Reshaping a nanobody against the microcompartment protein CcmK/EutM

The starting design is a 126-residue nanobody that sets all three binding loops against a largely helical face of its target, the microcompartment protein CcmK/EutM from Pseudomonadota.

Target sequence: MEKDLARHVIRVAFRNAAELQGLLVLLKEHCSAEEYKVYAAGIASAIDGIGAGLTNKVLSSHPDLAEEIEASLAKYDRLI

Starting nanobody: QVQLQESGGGLVMTGGSLRLSCAVSGRTSFGYIMAWFRQAPGKEREFVSGMSGLTGRTYSADSVKDRFTISRDKTKNTVYLQMNSLKPEDTAVYYCAAGSAVRGSRATNPDYYPYWGQGTQVTVSS

Structure prediction before any mutation:
Amino acid sequence: MEKDLARHVIRVAFRNAAELQGLLVLLKEHCSAEEYKVYAAGIASAIDGIGAGLTNKVLSSHPDLAEEIEASLAKYDRLI
Amino acid sequence: QVQLQESGGGLVMTGGSLRLSCAVSGRTSFGYIMAWFRQAPGKEREFVSGMSGLTGRTYSADSVKDRFTISRDKTKNTVYLQMNSLKPEDTAVYYCAAGSAVRGSRATNPDYYPYWGQGTQVTVSS
């Protein structure tokens, strides 16, 4: 896969994972401990699926993108 | 699923050193942040040190950055916290945590870590 497409796949993967991760704070604030536990496990599983199915596969072919990702997260608190 | 198991806690004198270990099992499918948190009695859980699974870059709280070092042995799938120049205020239960490295500023917020160990006690005496 071309590097420009690889960047796009990674951006989509990170945006969706970040949105799901953001739910953890909201759910913890507004759900019982038992209900939060159920949804948090589901969210963790979904994020792991995005990582295994997209992010890790792209990074195995384009390992140089890892530093680019981390620099963006450090500077902007998100991947842009 | 990721499972975490801490070890290496104990009693140590002020000025001493201690190394904590966190054995990681299960699949880490994303560039996970591995982090150490601690909780003293009557206080909230606070970030100590973390490491990006993507690049190995480390981050530490200002109160420990000159004294504590996080590291990883990828062949053993183990994360370490080397604690030097220990002080009584370092006394706490230390927790290993794992989460996805999707936002930098959220690395210090424990609510973004779905995976936790059971904790190991560190006690620093005079």

Numbering runs sequentially along each chain, without an antibody scheme. CDR1 hydrogen-bonds to the target's Asp48, CDR2 gathers around its Glu70, and CDR3 spreads across its Phe14, Gln21, Lys28, Ala44 and Asp77. All structures and outcomes here are model predictions, untested by experiment. Swapped residues always belong to the binder, and the partners they touch belong to the target.

1. What do Tyr59→Trp and Ser105→Thr do to binding? Tyr59 in CDR2 hydrogen-bonds to Glu70, and Ser105 in CDR3 to Asp77. Predicted binding is essentially unaltered. Both replacements only graze those partners, but a new salt bridge from the binder's Arg27 to Asp48 may compensate.

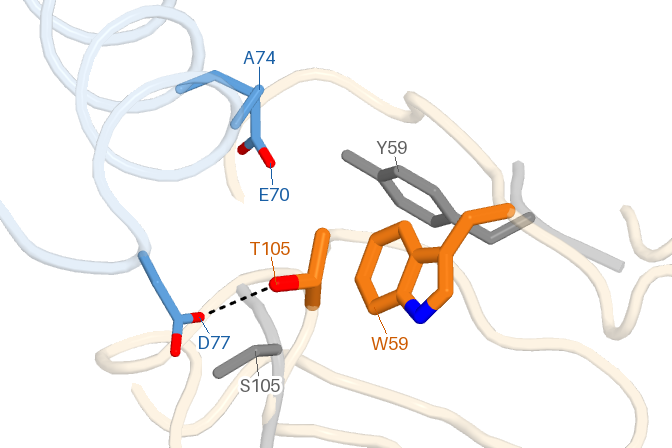
Tyr59→Trp and Ser105→Thr beside target Glu70, Ala74 and Asp77, with old side chains gray, new ones orange and target residues blue. Only one of the repeated predictions is pictured each time, with dashes for its possible hydrogen bonds; the discussion ignores those that don't recur across predictions.

2. Should Ser105→Lys, replacing that same partner of Asp77, go into affinity maturation? It is optional, as modelled binding seems unaffected. Despite its opposite charge, lysine hardly reaches Asp77. New packing of the binder's Ala101 against Phe14 and Ala18 may offset the lost bonds.

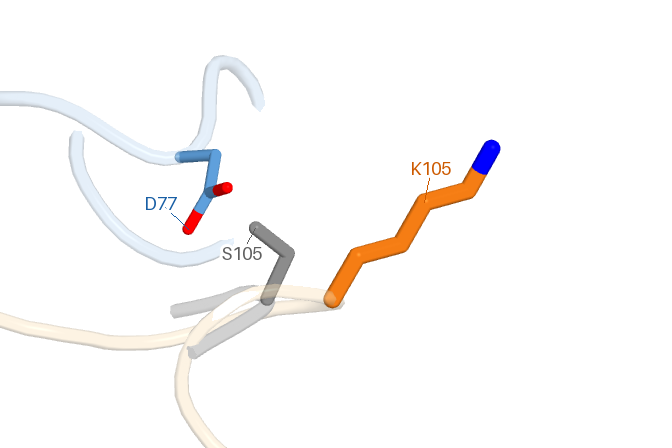
Ser105→Lys beside target Asp77.

3. Do Thr28→His and Phe30→Leu gain affinity? Both old CDR1 residues brush Asn56, and Phe30 also grazes the target's Thr55. No, predicted affinity is about the same. His28 skims Asp48, while Leu30 packs against Asn56 and adds a backbone hydrogen bond. The binder's Tyr115 trades its bond to Asp48 for one to Ala44's backbone, so the changes may cancel.

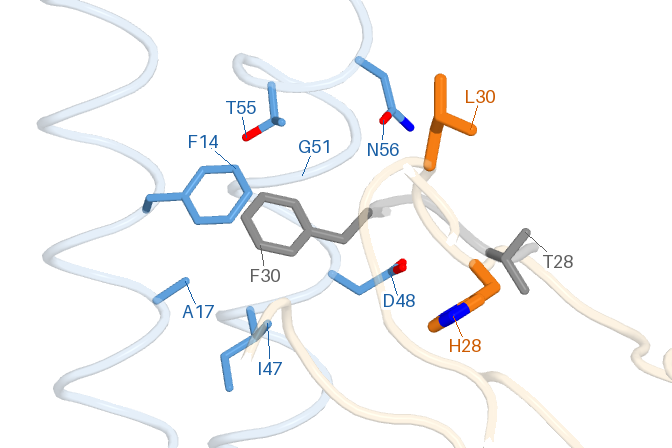
Thr28→His and Phe30→Leu near target Asp48, Thr55 and Asn56.

4. If Thr55→Gly were the only difference, would binding stay the same? The binder's Thr55, in CDR2, rests against Ala66, Glu67 and Glu70. No, binding is predicted to increase, and this becomes the running best. Glycine itself makes little contact, but the binder's Leu54 now packs against Glu70 and Arg57 gains a backbone hydrogen bond to it. Removing the side chain probably lets the loop settle closer.

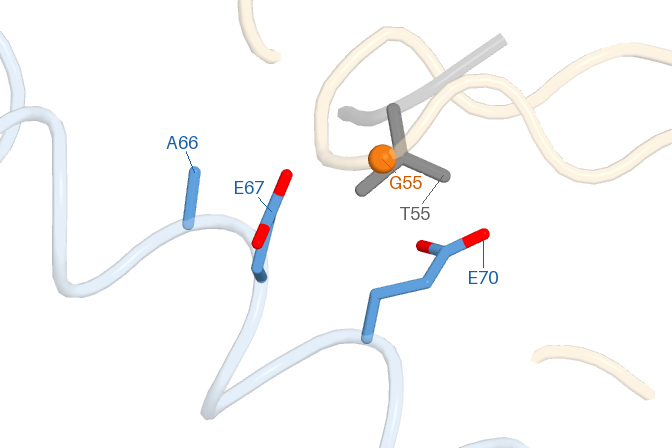
Thr55→Gly beside target Ala66, Glu67 and Glu70.

5. True or false: does Pro114→Gly, at a CDR3 residue lying against Ala44, weaken the binder? True, it is modelled as weaker, and the swap is dropped. Glycine scarcely touches Ala44, so the likely cost is lost nonpolar contact, perhaps with a looser loop.

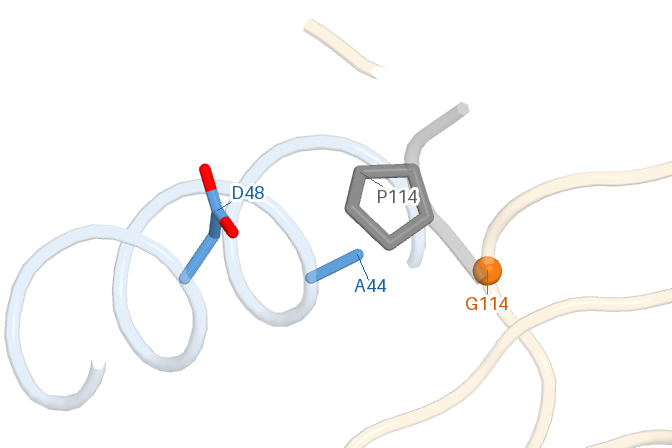
Pro114→Gly near target Ala44 and Asp48.

6. How would the binder fare with Val102→Leu? This CDR3 valine nestles against Ala17, Ala18 and Gln21. The variant is expected to do far worse than the running best. Leucine keeps only Ala18, and the binder's Arg57 loses its backbone bond to Glu70. The longer side chain may fit this shallow helical surface poorly.

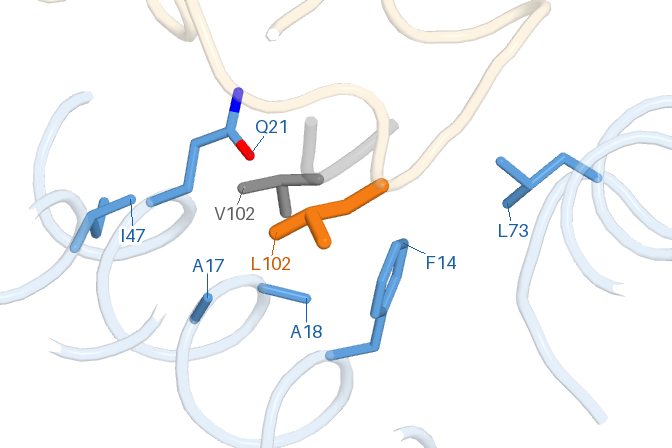
Val102→Leu among target Phe14, Ala17, Ala18 and Gln21.

7. What is the effect of Ser29→Asn, Gly99→Ala and Gly104→Leu together? Ser29 in CDR1 and Gly99 in CDR3 have no steady partners, while Gly104 grazes Leu73 and Asp77. Predicted binding improves greatly, and all three swaps join the running best. Leu104 packs against Leu73 and Ala74 and forms a backbone hydrogen bond with Asp77. Asn29 brushes Gly51 and Asn56, and Ala99 brushes Gln21. Covering a nonpolar patch with leucine is a plausible explanation, though the step isolates no single swap.

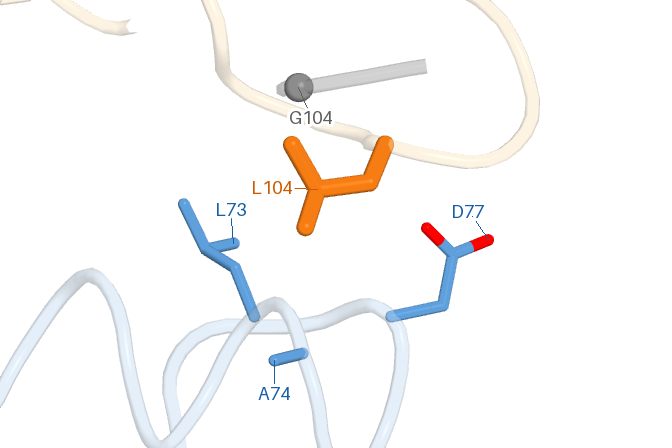
Gly104→Leu beside target Leu73, Ala74 and Asp77.

8. Should Asn29→Thr, Arg103→Thr and Leu104→Ile go forward? Asn29 and Leu104 sit as just described, and Arg103 lies against Ala18, Asp77 and the like-charged Arg78. No, they seem to undermine modelled binding severely. Thr29 and Ile104 have no steady contacts, and Thr103 only skims Leu73 and Asp77. Lost CDR3 packing probably outweighs any relief of charge repulsion.

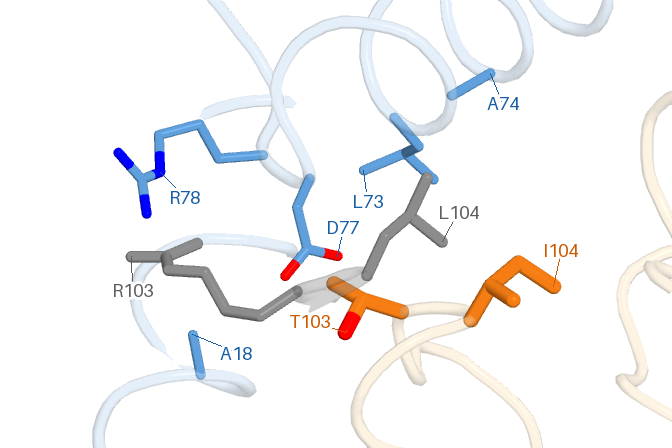
Arg103→Thr and Leu104→Ile near target Leu73, Ala74, Asp77 and Arg78.

9. Is Arg57→Thr a gain-of-affinity swap? Arg57 forms a salt bridge with Glu67 and leans on Glu70. No, it sharply reduces predicted affinity. Threonine packs and hydrogen-bonds with Glu70, but the salt bridge disappears, as does the backbone bond from the binder's Gly56 to Glu70. This acidic stretch appears to prefer a long, positive side chain.

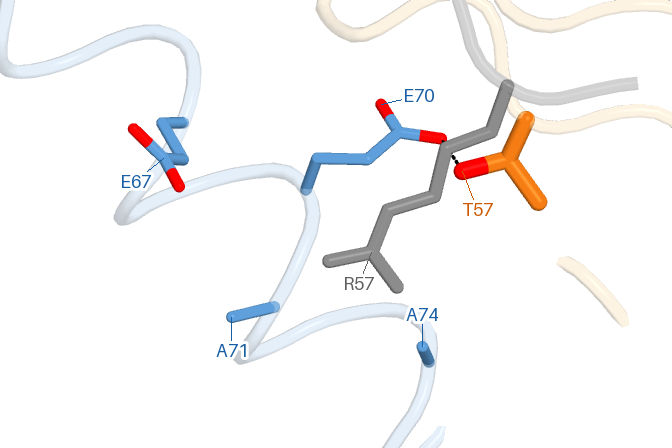
Arg57→Thr near target Glu67, Glu70 and Ala74.

10. With Phe30→Tyr as the only difference, would binding hold steady? Phe30 now packs against Asn56 and Leu59, with a backbone hydrogen bond to Asn56. No, it is expected to fall steeply. Tyrosine touches Leu59 and Ala66 but leaves Asn56, and CDR2 loses contacts with Phe14 and Glu70. The added hydroxyl may force a shift that unsettles both loops.

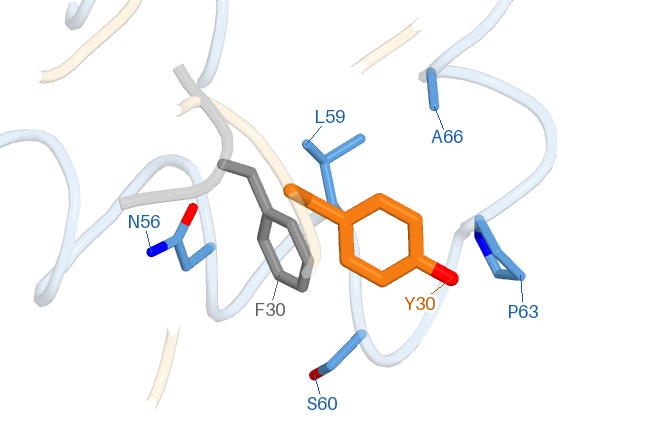
Phe30→Tyr near target Asn56, Leu59 and Ala66.

11. Is it true that Leu54→Gly, Arg57→Pro and Leu104→Tyr make a weaker binder? Leu54 packs against Phe14 and Glu70, Arg57 pairs with Glu67, and Leu104 covers Leu73 and Ala74. It is, and the predicted loss is large. Tyr104 keeps leucine's contacts, but Gly54 only grazes Glu70, Pro57 has no steady partner, and two CDR2 backbone bonds to Glu70 vanish. That points to CDR2 without proving it responsible.

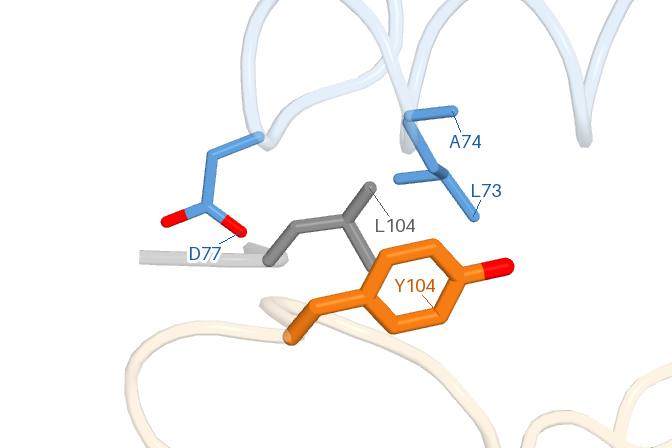
Leu104→Tyr beside target Leu73, Ala74 and Asp77.

12. Were the binder to carry Phe30→Asp and Pro114→Tyr, how would it fare? Phe30 touches Asn56 and Leu59, and Pro114 touches Ala44. The variant is predicted to bind better, and both swaps enter the running best. Asp30 gives up the packing but keeps the backbone bond to Asn56, while Tyr114 spreads over Ala40, Ala41 and Ala44. Small alanines leave room for a flat ring, which may explain the gain, although neither swap is tried alone.

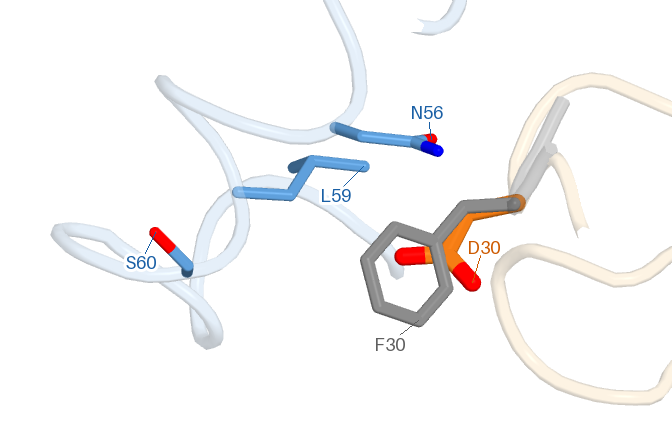
Phe30→Asp near target Asn56, Leu59 and Ser60.

13. How do Ser100→Ala, Val102→Leu and Arg106→Trp affect binding? In CDR3, Ser100 has a backbone bond to Gln21, Val102 contacts Phe14, Ala17 and Ala18, and Arg106 hydrogen-bonds to Gln21 and Ala18's backbone. Computed binding suffers badly. Ala100 keeps its bond and Leu102 stays packed this time, while Trp106 lies against Ala18, Gln21 and Gly22 without arginine's hydrogen bonds. Their loss may matter, but leucine also fared poorly alone in step 6.

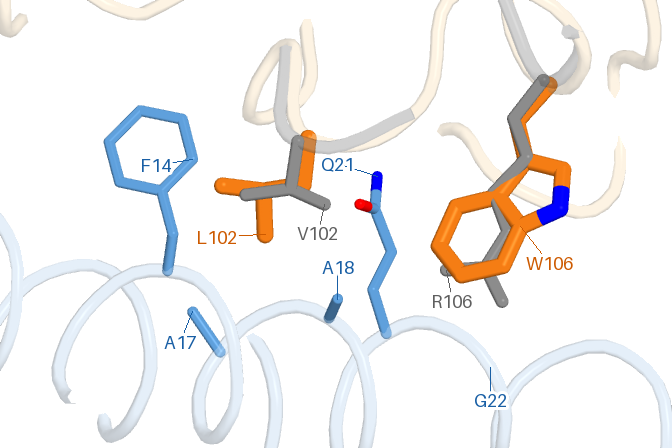
Val102→Leu and Arg106→Trp near target Phe14, Ala18, Gln21 and Gly22.

14. Do Arg27→His, Ser52→Ile and Ala101→Phe belong in the next round? Arg27 rests on the target's Ala52, the binder's Ser52 hydrogen-bonds to Glu70, and Ala101 brushes Phe14 and Leu73. They are optional, since predicted binding seems unaffected. His27 loses contact, Ile52 packs against Glu70, and Phe101 meets Leu73 as the binder's Leu104 leaves it. This looks like an exchange of contacts with no net benefit.

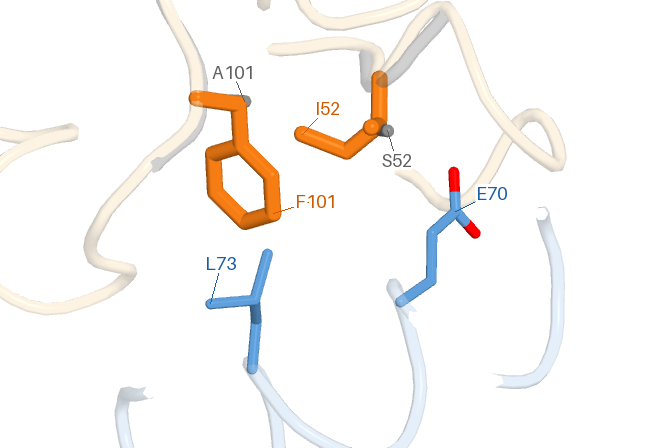
Ser52→Ile and Ala101→Phe beside target Glu70 and Leu73.

15. Do Asn29→His, Arg57→Phe and Asp111→Lys raise affinity? Asn29 lies against Gly51, Arg57 grips Glu70, and Asp111 in CDR3 forms a salt bridge with Lys28. No, modelled affinity drops heavily. His29 touches Asp48, Gly51 and Ala52, and Lys111 finds a new salt bridge with Glu29, but Phe57 only skims Glu70 and Ala74. Losing arginine is a reasonable suspect given step 9, though the charge reversal could contribute.

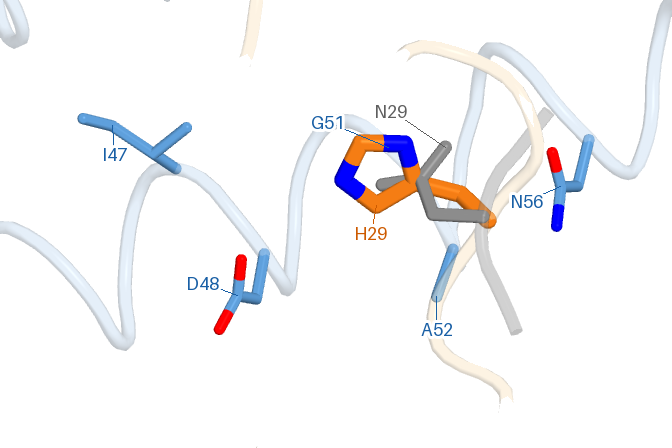
Asn29→His near target Asp48, Gly51 and Ala52.

16. If only Leu104→Tyr and Ser105→Pro differed, would binding stay the same? Both old residues hydrogen-bond to Asp77, and Leu104 covers Leu73 and Ala74. No, a large decrease is predicted. The binder shifts its pose, leaving Tyr104 grazing Ala18 and Pro105 against Leu73. Tyrosine kept its contacts in step 11, and position 105 tolerates other swaps, so proline's rigid backbone may be the problem.

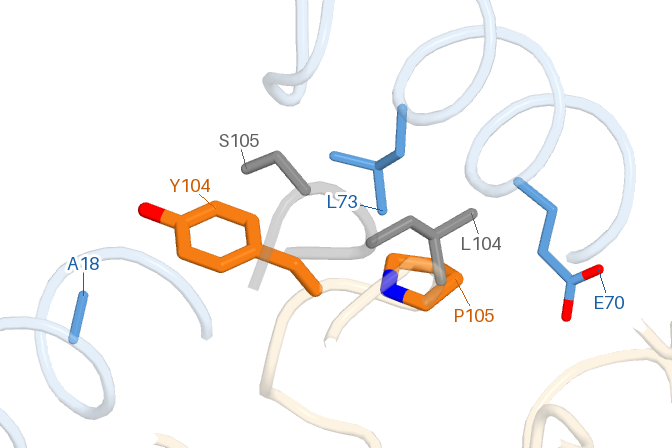
Leu104→Tyr and Ser105→Pro near target Ala18, Glu70 and Leu73, with the old binder laid onto the new pose.

17. True or false: does Met34→Leu, at a CDR1 position without steady target contact, weaken the binder? False, its predicted binding barely shifts. Leucine also stays clear of the target, as might be expected of a conservative swap, and a few contacts gained elsewhere bring no evident benefit.

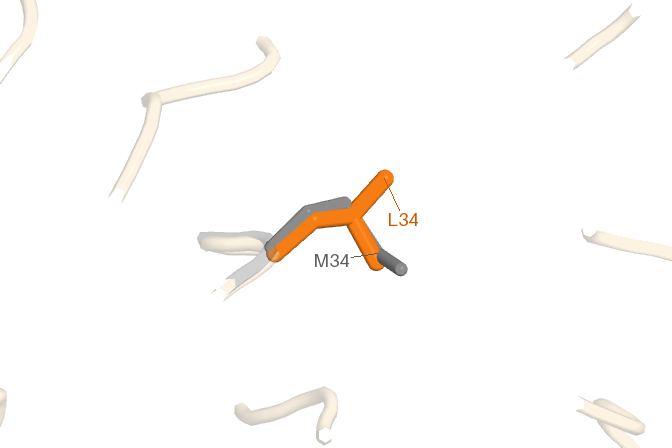
Met34→Leu, with no target residue close enough to draw.

18. How would Gly31→Asp and Ser100→Ala fare against the running best? Gly31 in CDR1 brushes Asn56, and Ser100 bonds through its backbone to Gln21. The variant is expected to be on par, so the running best stands. Asp31 packs against the target's Thr55 while a few other contacts lapse. Ala100 keeps the backbone bond, suggesting that serine's hydroxyl is dispensable.

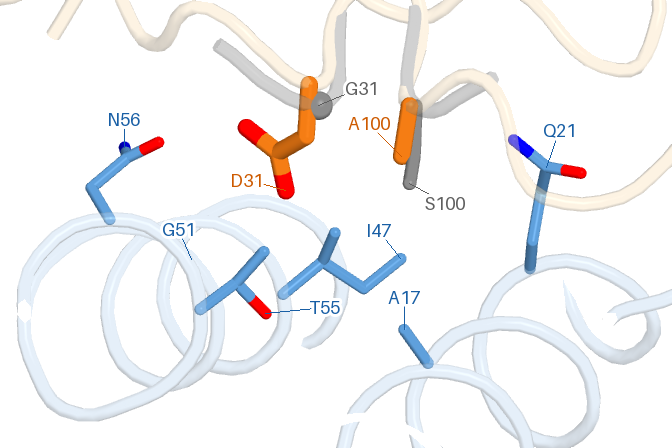
Gly31→Asp and Ser100→Ala near target Gln21, Thr55 and Asn56.

The best design overall comes from step 12 and carries Ser29→Asn, Phe30→Asp, Thr55→Gly, Gly99→Ala, Gly104→Leu and Pro114→Tyr. It is predicted to bind far better than the start, with a confidently modelled interface.

Final nanobody: QVQLQESGGGLVMTGGSLRLSCAVSGRTNDGYIMAWFRQAPGKEREFVSGMSGLGGRTYSADSVKDRFTISRDKTKNTVYLQMNSLKPEDTAVYYCAAASAVRLSRATNPDYYYYWGQGTQVTVSS

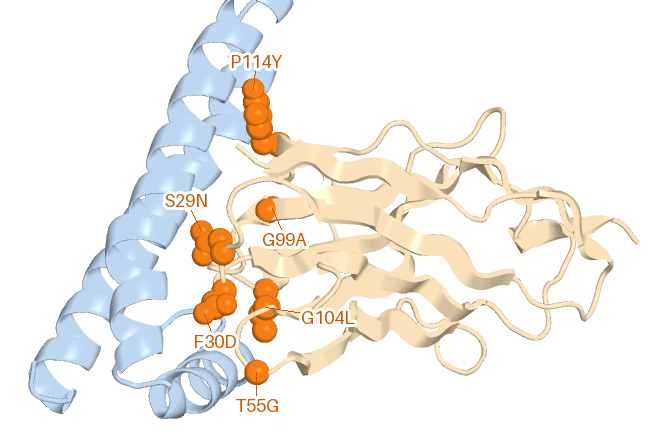
The whole final complex, with the target pale blue, the binder pale orange and side chains that differ from the start as orange spheres.

What does this target want? In CDR2, the predictions favor glycine at 55 and arginine at 57 facing the target's acidic Glu67 and Glu70, with the binder's Leu54 against Phe14. In CDR3, they favor compact valine at 102 against Ala17 and Ala18, leucine at 104 over Leu73 and Ala74, and tyrosine at 114 across the alanine patch, though the last two are supported only in combination with other swaps. The favored design also keeps hydrogen bonds to the target's Gln21, Asp48, Asn56 and Asp77, and pairs the binder's Asp111 with Lys28.

The predictions argue against threonine at binder position 57, leucine at 102, tyrosine at 30 and glycine at 114, and more tentatively against proline at 105. Extra contacts alone are no guide, since several swaps add some while predicted binding stays level or falls.